Substitutions in a minibinder against a Bifidobacterium acetyltransferase

Target, an acetyltransferase from Bifidobacterium: MTTITLTLPQHDHEGQVMAARESLLADGADDGTAGLLGCATYRDWLDFEGHGRRDYGDGYVPSTTWLATLPDGTVVGFLDLRHELSDYLLRVGGHIGYSVLPTYRRRGYAKAMLAAAKDEARAIGIGRLLVTCHDGNVGSERTILDNGGQLENTVKDGDETVKRFWIDL

Starting binder: MSERERKLLEALEEFQEKMGPLFRRAERLAKRSGGGKRITSGEAHTLDRQMHFVWFRFKEEVREAR

Predicted complex (target, then binder):
């Protein structure tokens, strides 16, 4: 039921990914679109994602975005792993950003996605994973805690309070 | 037009084409923030990554055309 594979986007995912983009747009959720709204086409997004895993230096943070897929290939969300932490990511953004498409929420998929991301982070040599959530976001906090998150502190990001958790890998 | 000039024009055209959606995304986020919904850390990260990529690619294409 909660088996999730982190799958690199390919050309044959275009239909589902572009439908997910439209669904998240209709819901007003730009941050859930994995940067698709910054690209004119799916092909441009794939090109960006392929290059985005490289280290270009000069303050650029290499990252990998996966589709979260069920065994039948259904895309239920996106997960982004930042390979290192810039000053901003260390303070508020963390290593992980993720979204679950609206119709797939509250089915344990966020927890399974973060669990899979721990394996990916280990594979690239990350020893401690920083994951953050806003204060009051009970779902995200539960997801982090269920994956072994240990609260370090909170920080202010404008008027909002961000909880910073470490997961030992 | 020289081959060098043609390559530089192509680099500029690609830069303009790729920056268009990013400017529109930045505008959407700014308007939403004016309505009280703050830009998220994920939105900031992806916008930053995409702008860096477009800028780095432009610099590389200009360098290759020189």
């Amino acid at each position: 039921m909660t088996t999730i594979t982190l799958t690199l986007p390919q050309h044959d995912h275009e239909g589902q990914v572009m439908a997910a983009r439209e669904s998240l747009l209709a819901d007003g959720a730009d941050d859930g679109t994995a940067g698709l709204l910054g690209c004119a086409t799916y092909r441009d997004w794939l090109d960006f994602e392929g290059h985005g895993r490289r280290d270009y230096g000069d303050g650029y943070v290499p990252s990998t975005t996966w589709l979260a897929t069920l065994p039948d290939g259904t895309v239920v969300g996106f997960l982004d792993l930042r390979h290192e932490l810039s000053d901003y990511l260390l303070r508020v953004g963390g290593h992980i950003g993720y979204s679950v498409l609206p119709t797939y929420r509250r089915r344990g998929y966020a927890k399974a996605m973060l669990a899979a991301a721990k394996d990916e982070a280990r594979a690239i040599g990350i020893g401690r994973l920083l994951v953050t959530c806003h204060d009051g976001n009970v779902g995200s906090e539960r997801t982090i805690l269920d994956n072994g998150g240990q609260l370090e502190n909170t920080v202010k990001d404008g008027d909002e309070t961000v909880k910073r958790f470490w997961i030992d890998l | 037009m020289s081959e060098r000039e043609r390559k530089l024009l192509e680099a500029l055209e690609e830069f303009q084409e790729k920056m268009g959606p990013l400017f529109r995304r930045a505008e959407r986020l700014a308007k939403r923030s004016g309505g009280g919904k703050r830009i998220t850390s994920g939105e900031a990260h992806t916008l930053d990554r995409q702008m860096h990529f477009v800028w780095f690619r432009f610099k590389e294409e200009v360098r290759e055309a020189r």

The structures here are predicted, and every binding outcome was computed from their interfaces rather than measured.

The first mutant, R49W, had far weaker predicted binding than the starting design. Binder R49, on the second helix, had lain against target F48 and Y60, hydrogen-bonded to the backbone of S63 and formed salt bridges with E49 and D80. With tryptophan there, the model could not place the binder reliably. A bulky, neutral ring probably cannot replace a flexible side chain with a charged tip at this site.

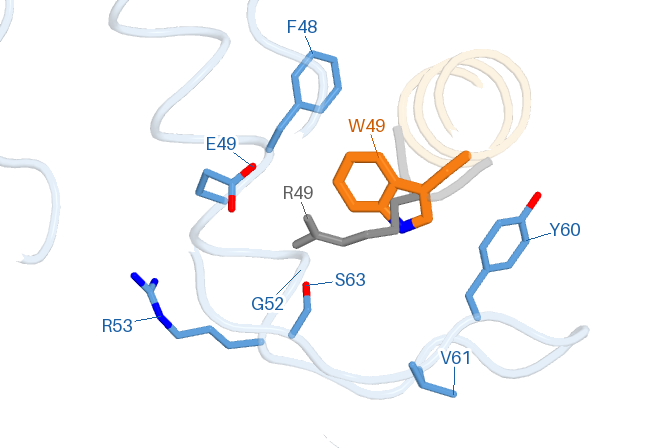
R49W beside target F48, E49, Y60 and S63, with the old side chain gray, the new one orange and target residues blue. Throughout, dashed lines are the polar contacts of just the one model drawn; the discussion ignores those that don't recur across predictions.

S41W+A44I+R49I also scored far below the starting design, and its position on the target was uncertain. Binder S41 had rested against target Y88, which binder A44 only grazed, so larger side chains may have crowded that tyrosine. Isoleucine at binder position 49 also lacked the arginine's charge and hydrogen-bond donors.

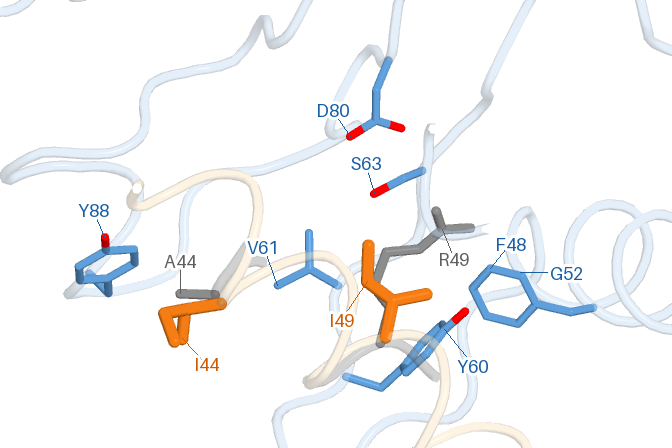
R49I and A44I, overlaid on the earlier pose, near target F48, Y60, S63 and Y88.

K18Y+R25H+R28G reduced predicted binding. These first-helix substitutions removed the lysine that paired with target D44 and both arginines that paired with target D30. No dependable binding arrangement emerged. Losing so much positive charge opposite acidic residues may have been responsible, though the effects could not be separated.

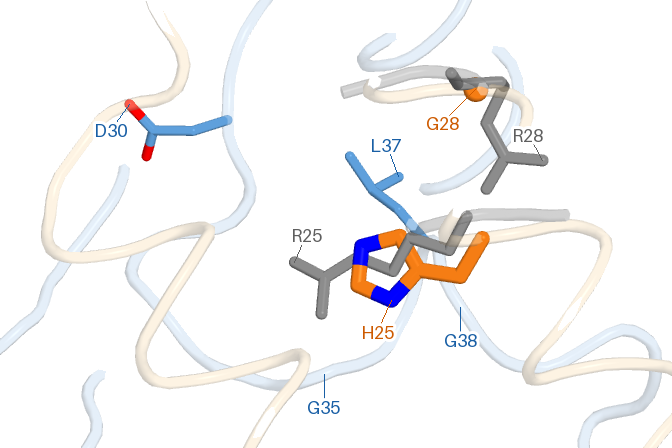
R25H and R28G near target D30, L37 and G38.

E17R+K18Q+D48A was more likely to bind, by the model, and replaced the starting design as the current lead. Binder E17 had made no lasting contact, but R17 took over the salt bridge to target D44 from K18, whose replacement only brushed target G38 and D44. Binder A48 lightly touched target Y60. Removing two negative charges plausibly suited this acidic surface, but no substitution was tested alone.

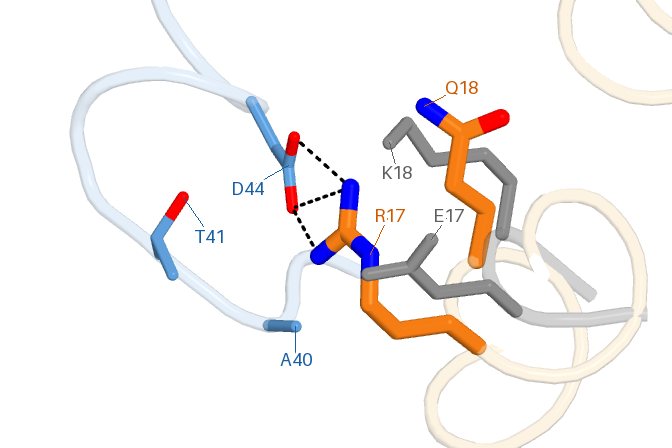
K18Q and E17R beside target A40, T41 and D44.

Predicted binding fell sharply with G42A+R49H+F53L, which could not be positioned with confidence. In the current lead, binder R49 touched target Y60 and hydrogen-bonded to the backbone of G52, while binder F53 lay against target D47, F48 and H51. The shorter histidine and smaller leucine may have left these contacts unfilled. Binder G42 had no consistent partner.

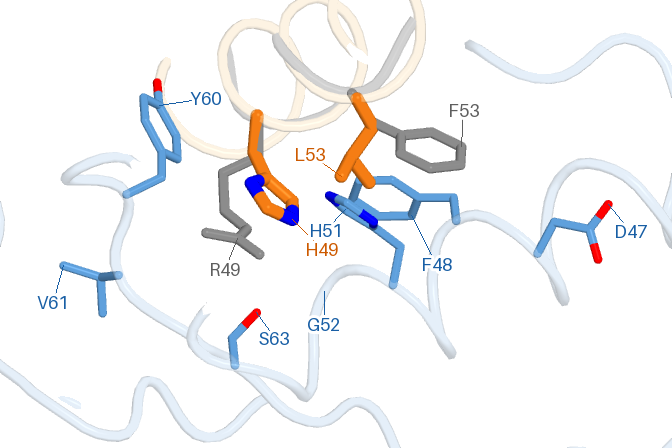
R49H and F53L, overlaid on the earlier pose, among target D47, F48, H51, G52 and Y60.

R49E+F53Y+R57T was much less likely to bind, by the model, and gave no trustworthy complex. Glutamate reversed the charge at binder position 49, a probable liability on an acidic target. Tyrosine added a hydroxyl to the ring that met target F48 and H51, and threonine replaced an arginine that had only skimmed target D47.

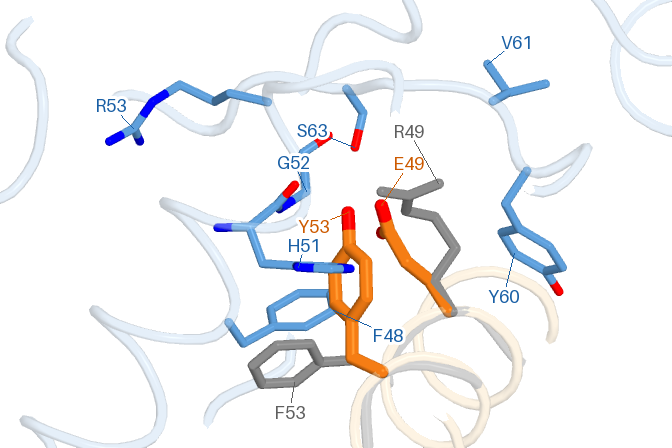
R49E and F53Y, overlaid on the earlier pose, near target F48, H51, G52 and Y60.

For R38D+H45N+Q50F, predicted binding was far weaker and the binder's placement was unresolved. Binder R38, in the loop, had formed a salt bridge with target D159, which aspartate would be expected to repel. Binder Q50 had touched target F48 and hydrogen-bonded to the backbone of G35, a bond phenylalanine cannot make. Binder H45 had no regular contact to lose.

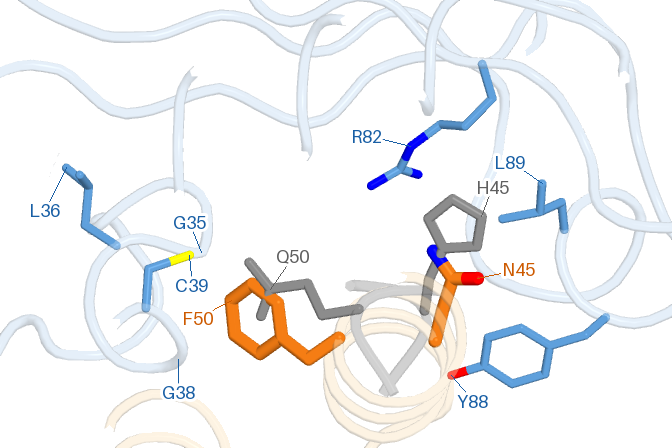
Q50F and H45N, overlaid on the earlier pose, near target G35, G38, Y88 and L89.

R17I+R25K+F56Q scored far below the current lead. Binder I17 lost the salt bridge to target D44 and found no other partner. Binder K25 paired with target D31, where the arginine had engaged D30 and L37, and binder Q56 touched target Y56, where the phenylalanine had met H51. The missing charge pair and aromatic ring are both plausible causes.

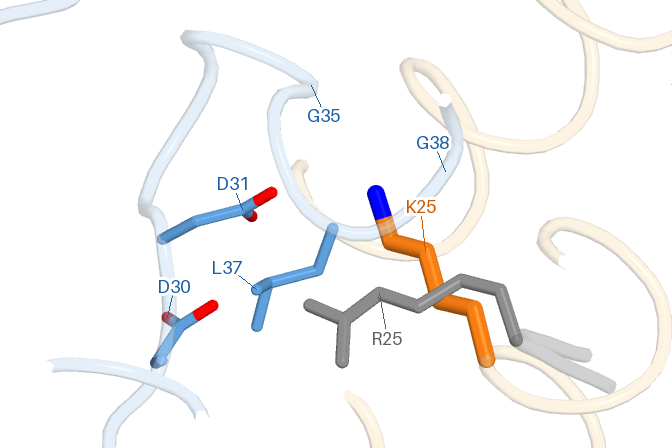
R25K near target D30, D31, L37 and G38.

R49T by itself greatly reduced predicted binding and left the model unsure where the binder sat. Threonine is polar, but probably too short to reach the backbone of target G52 or cover Y60 as the arginine had. Together with R49W, this suggested that neither bulk nor polarity was enough, and that the site favored arginine's combination of reach, charge and hydrogen bonding.

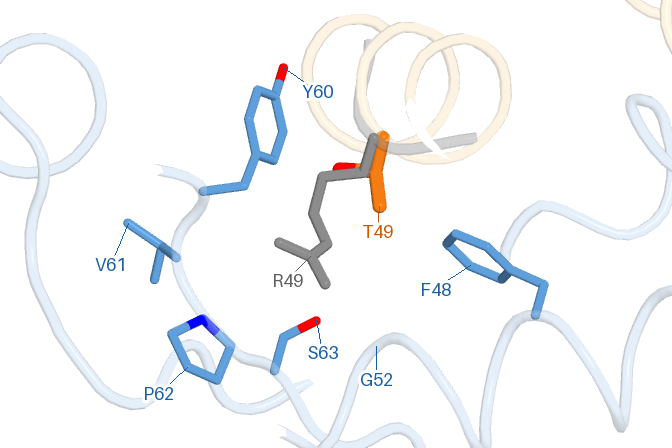
R49T, overlaid on the earlier pose, near target F48, G52, Y60 and S63.

P21A improved predicted binding and became the current lead. Binder P21 had touched target G38, C39 and A40, and alanine kept the contacts with C39 and A40. Proline disrupts helical hydrogen bonding, so alanine may have let the first helix settle better. Consistent with a small shift, binder R28 now reached target L25, binder R32 paired with target D30, and binder T46 hydrogen-bonded to the backbone of target T33, although binder H52 lost its bond to target D58.

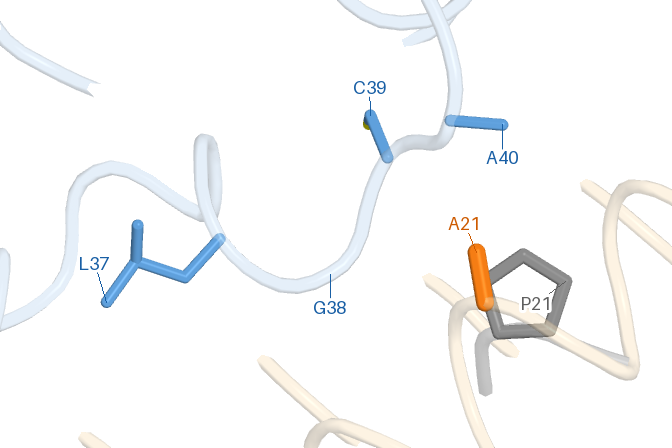
P21A beside target L37, G38, C39 and A40.

With R28G+Q50E+F53Y, predicted binding was much weaker, and no reliable complex was found. Glycine removed the binder side chain that touched target L25 and may have loosened the helix. Glutamate put a negative charge where binder Q50 had donated a hydrogen bond to the backbone of target G35. F53Y again altered the ring facing target F48 and H51, but its own effect remained unknown.

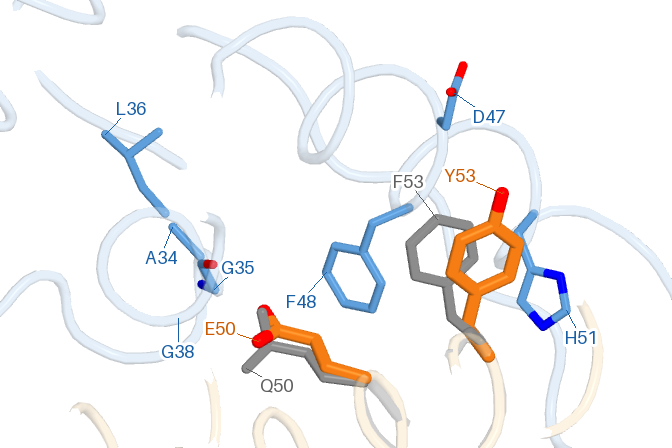
F53Y and Q50E, overlaid on the earlier pose, near target G35, D47, F48 and H51.

R25H left predicted binding essentially unchanged, and the current lead was kept. Histidine stayed against target L37 and G38 but gave up the arginine's salt bridges to D30 and D31. The bond from binder R32 to target D30 and that from binder T46 to target T33 also disappeared. Exposed salt bridges often contribute little because water competes for the charges, which may explain this tolerance.

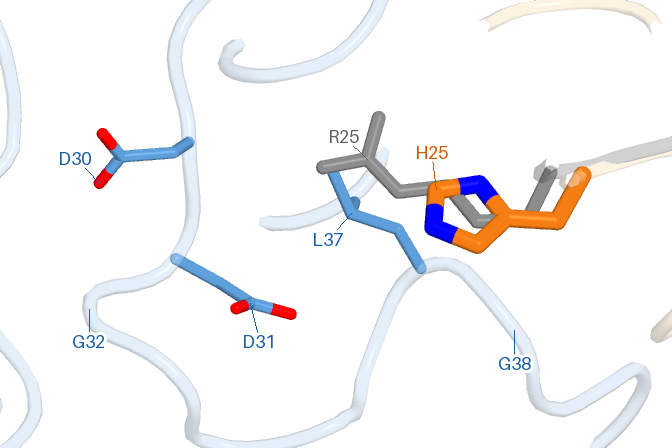
R25H near target D30, D31, L37 and G38.

Q50L scored below the current lead. Leucine kept the contact with target F48 and touched G38, but could not make the glutamine's hydrogen bond to the backbone of G35. Binder T46 also lost its bond to target T33. In this setting, the nonpolar contact apparently did not repay the lost hydrogen bonds.

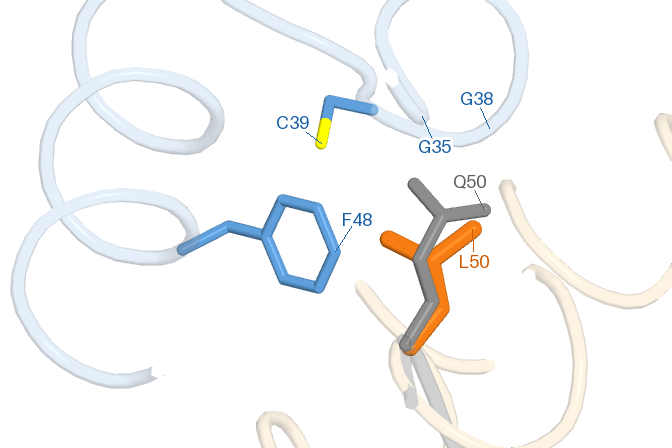
Q50L among target G35, G38, C39 and F48.

Predicted binding dropped steeply for S41H+T46Y+Q50H. Binder H41 touched target D157 as well as Y88. Binder Y46 left target T33 for A34 and a hydrogen bond to D80, while binder H50 exchanged the bond to target G35 for contact with G38. Despite these new partners, binder A21 drew away from target C39 and binder H45 from target L89, so the larger rings may have disturbed the overall fit.

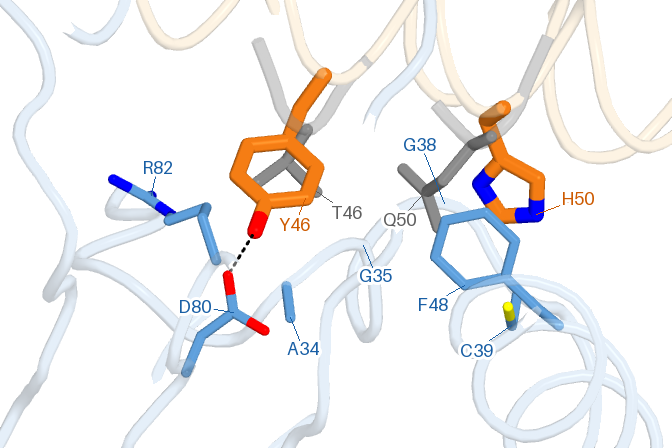
Q50H and T46Y near target A34, G35, G38, F48 and D80.

E14F+R25H+Q50L had stronger predicted binding and was carried forward as the current lead. Binder E14 had sat close to the like charge of target D44, whereas F14 rested against that residue without repulsion. Binder H25 lay against target L37 and G38, and binder L50 against target G38 and F48. Binder R17 gained contact with target A40, and binder Q18 reached target C39 and hydrogen-bonded to the backbone of G38. Since R25H alone had been neutral and Q50L alone unfavorable, E14F was a likely contributor, but it was never isolated and the substitutions may have worked together.

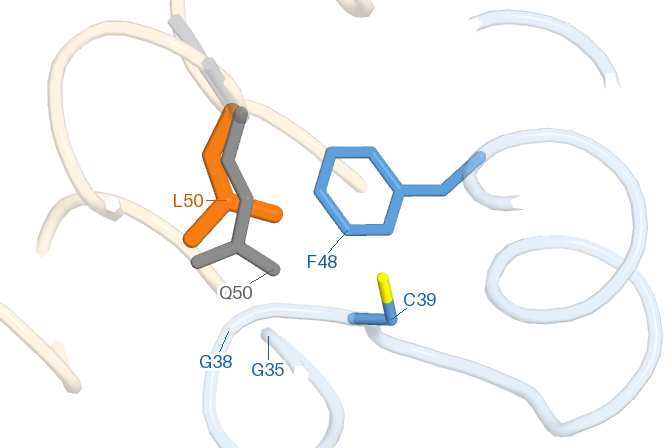
Q50L with target G35, G38, C39 and F48 around it.

L22N+R49F+H52R was far less likely to bind, by the model. Binder F49 still touched target F48 and Y60 and added Y56, but lost the arginine's hydrogen bonds to target G52, Y60, V61 and S63. Binder R52 bonded to the backbone of target D58, giving up the histidine's contacts with H51, Y56 and Y60. Binder position 22 grazed target G38 before and after. The result fitted the idea that nonpolar contact alone could not replace binder R49, although H52R may have shared the blame.

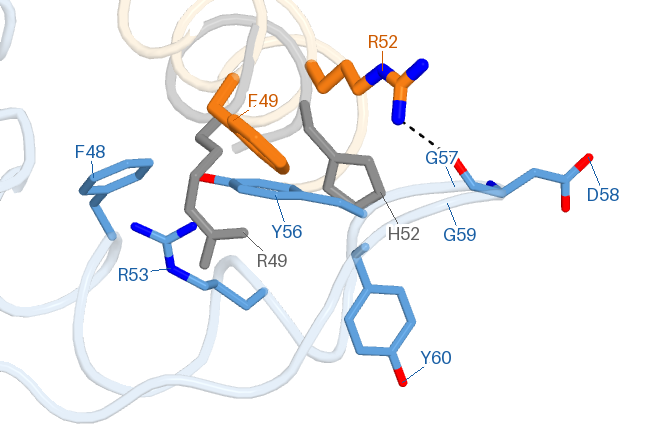
R49F and H52R near target F48, Y56, D58 and Y60.

E43R+H45Q+L50R scored well below the current lead, a large drop. Binder R43 turned a repulsion with target D30 into a salt bridge, binder Q45 kept the contact with target Y88, and binder R50 hydrogen-bonded to the backbone of target G38. These favorable-looking contacts did not explain the result. However, binder Q18 lost its hold on target G38, C39 and A40, suggesting that the long arginine at binder position 50 displaced it.

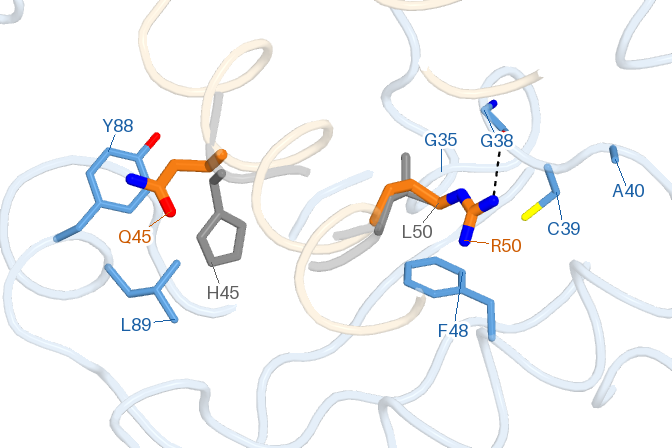
L50R and H45Q near target G38, C39, A40, F48 and Y88.

The best design overall carried E14F+E17R+K18Q+P21A+R25H+D48A+Q50L. It had a confidently modelled interface and far stronger predicted binding than the starting design.

Final binder: MSERERKLLEALEFFQRQMGALFRHAERLAKRSGGGKRITSGEAHTLARLMHFVWFRFKEEVREAR

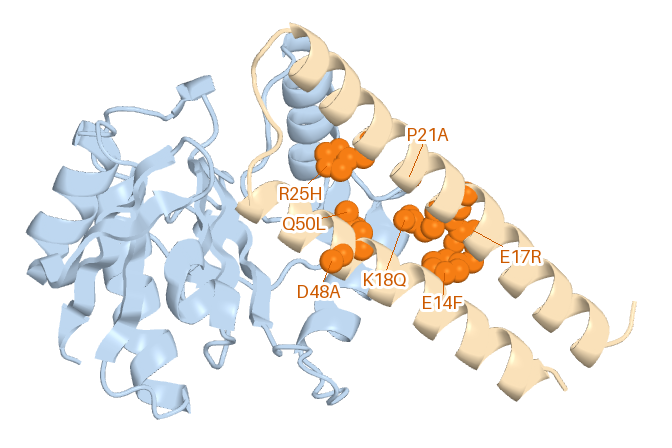
The final complex, with the target pale blue, the binder pale orange and side chains that differ from the start as orange spheres.

Against this target, the predictions favored arginine at binder position 49, lying along target F48 and Y60 and hydrogen-bonding to G52, Y60, V61 and S63. Every mutant that replaced it scored far lower, including those with no other substitution. Around it, binder H52, F53 and F56 covered the patch formed by target F48, H51, Y56 and Y60, and binder R57 paired with target D47. Binder R38 paired with target D159, and the small S41 and G42 sat against target Y88. These residues are reasonable to keep, although the evidence came from contacts and combined substitutions.

On the binder's first helix, the predictions favored a neutral F14 and a positive R17 facing target D44, Q18 bonding to the backbone of target G38 and A40, and alanine over proline at position 21. Binder position 25 accepted arginine or histidine against target L37 and G38. Binder position 50 depended on context: leucine was unfavorable alone, yet belonged to the best design.

The predictions argued against replacing binder R49, and less directly against adding negative charge opposite this acidic surface or putting bulky side chains at binder positions 41, 46 and 50. They favored new contacts mainly when those came without disturbing the surrounding interface.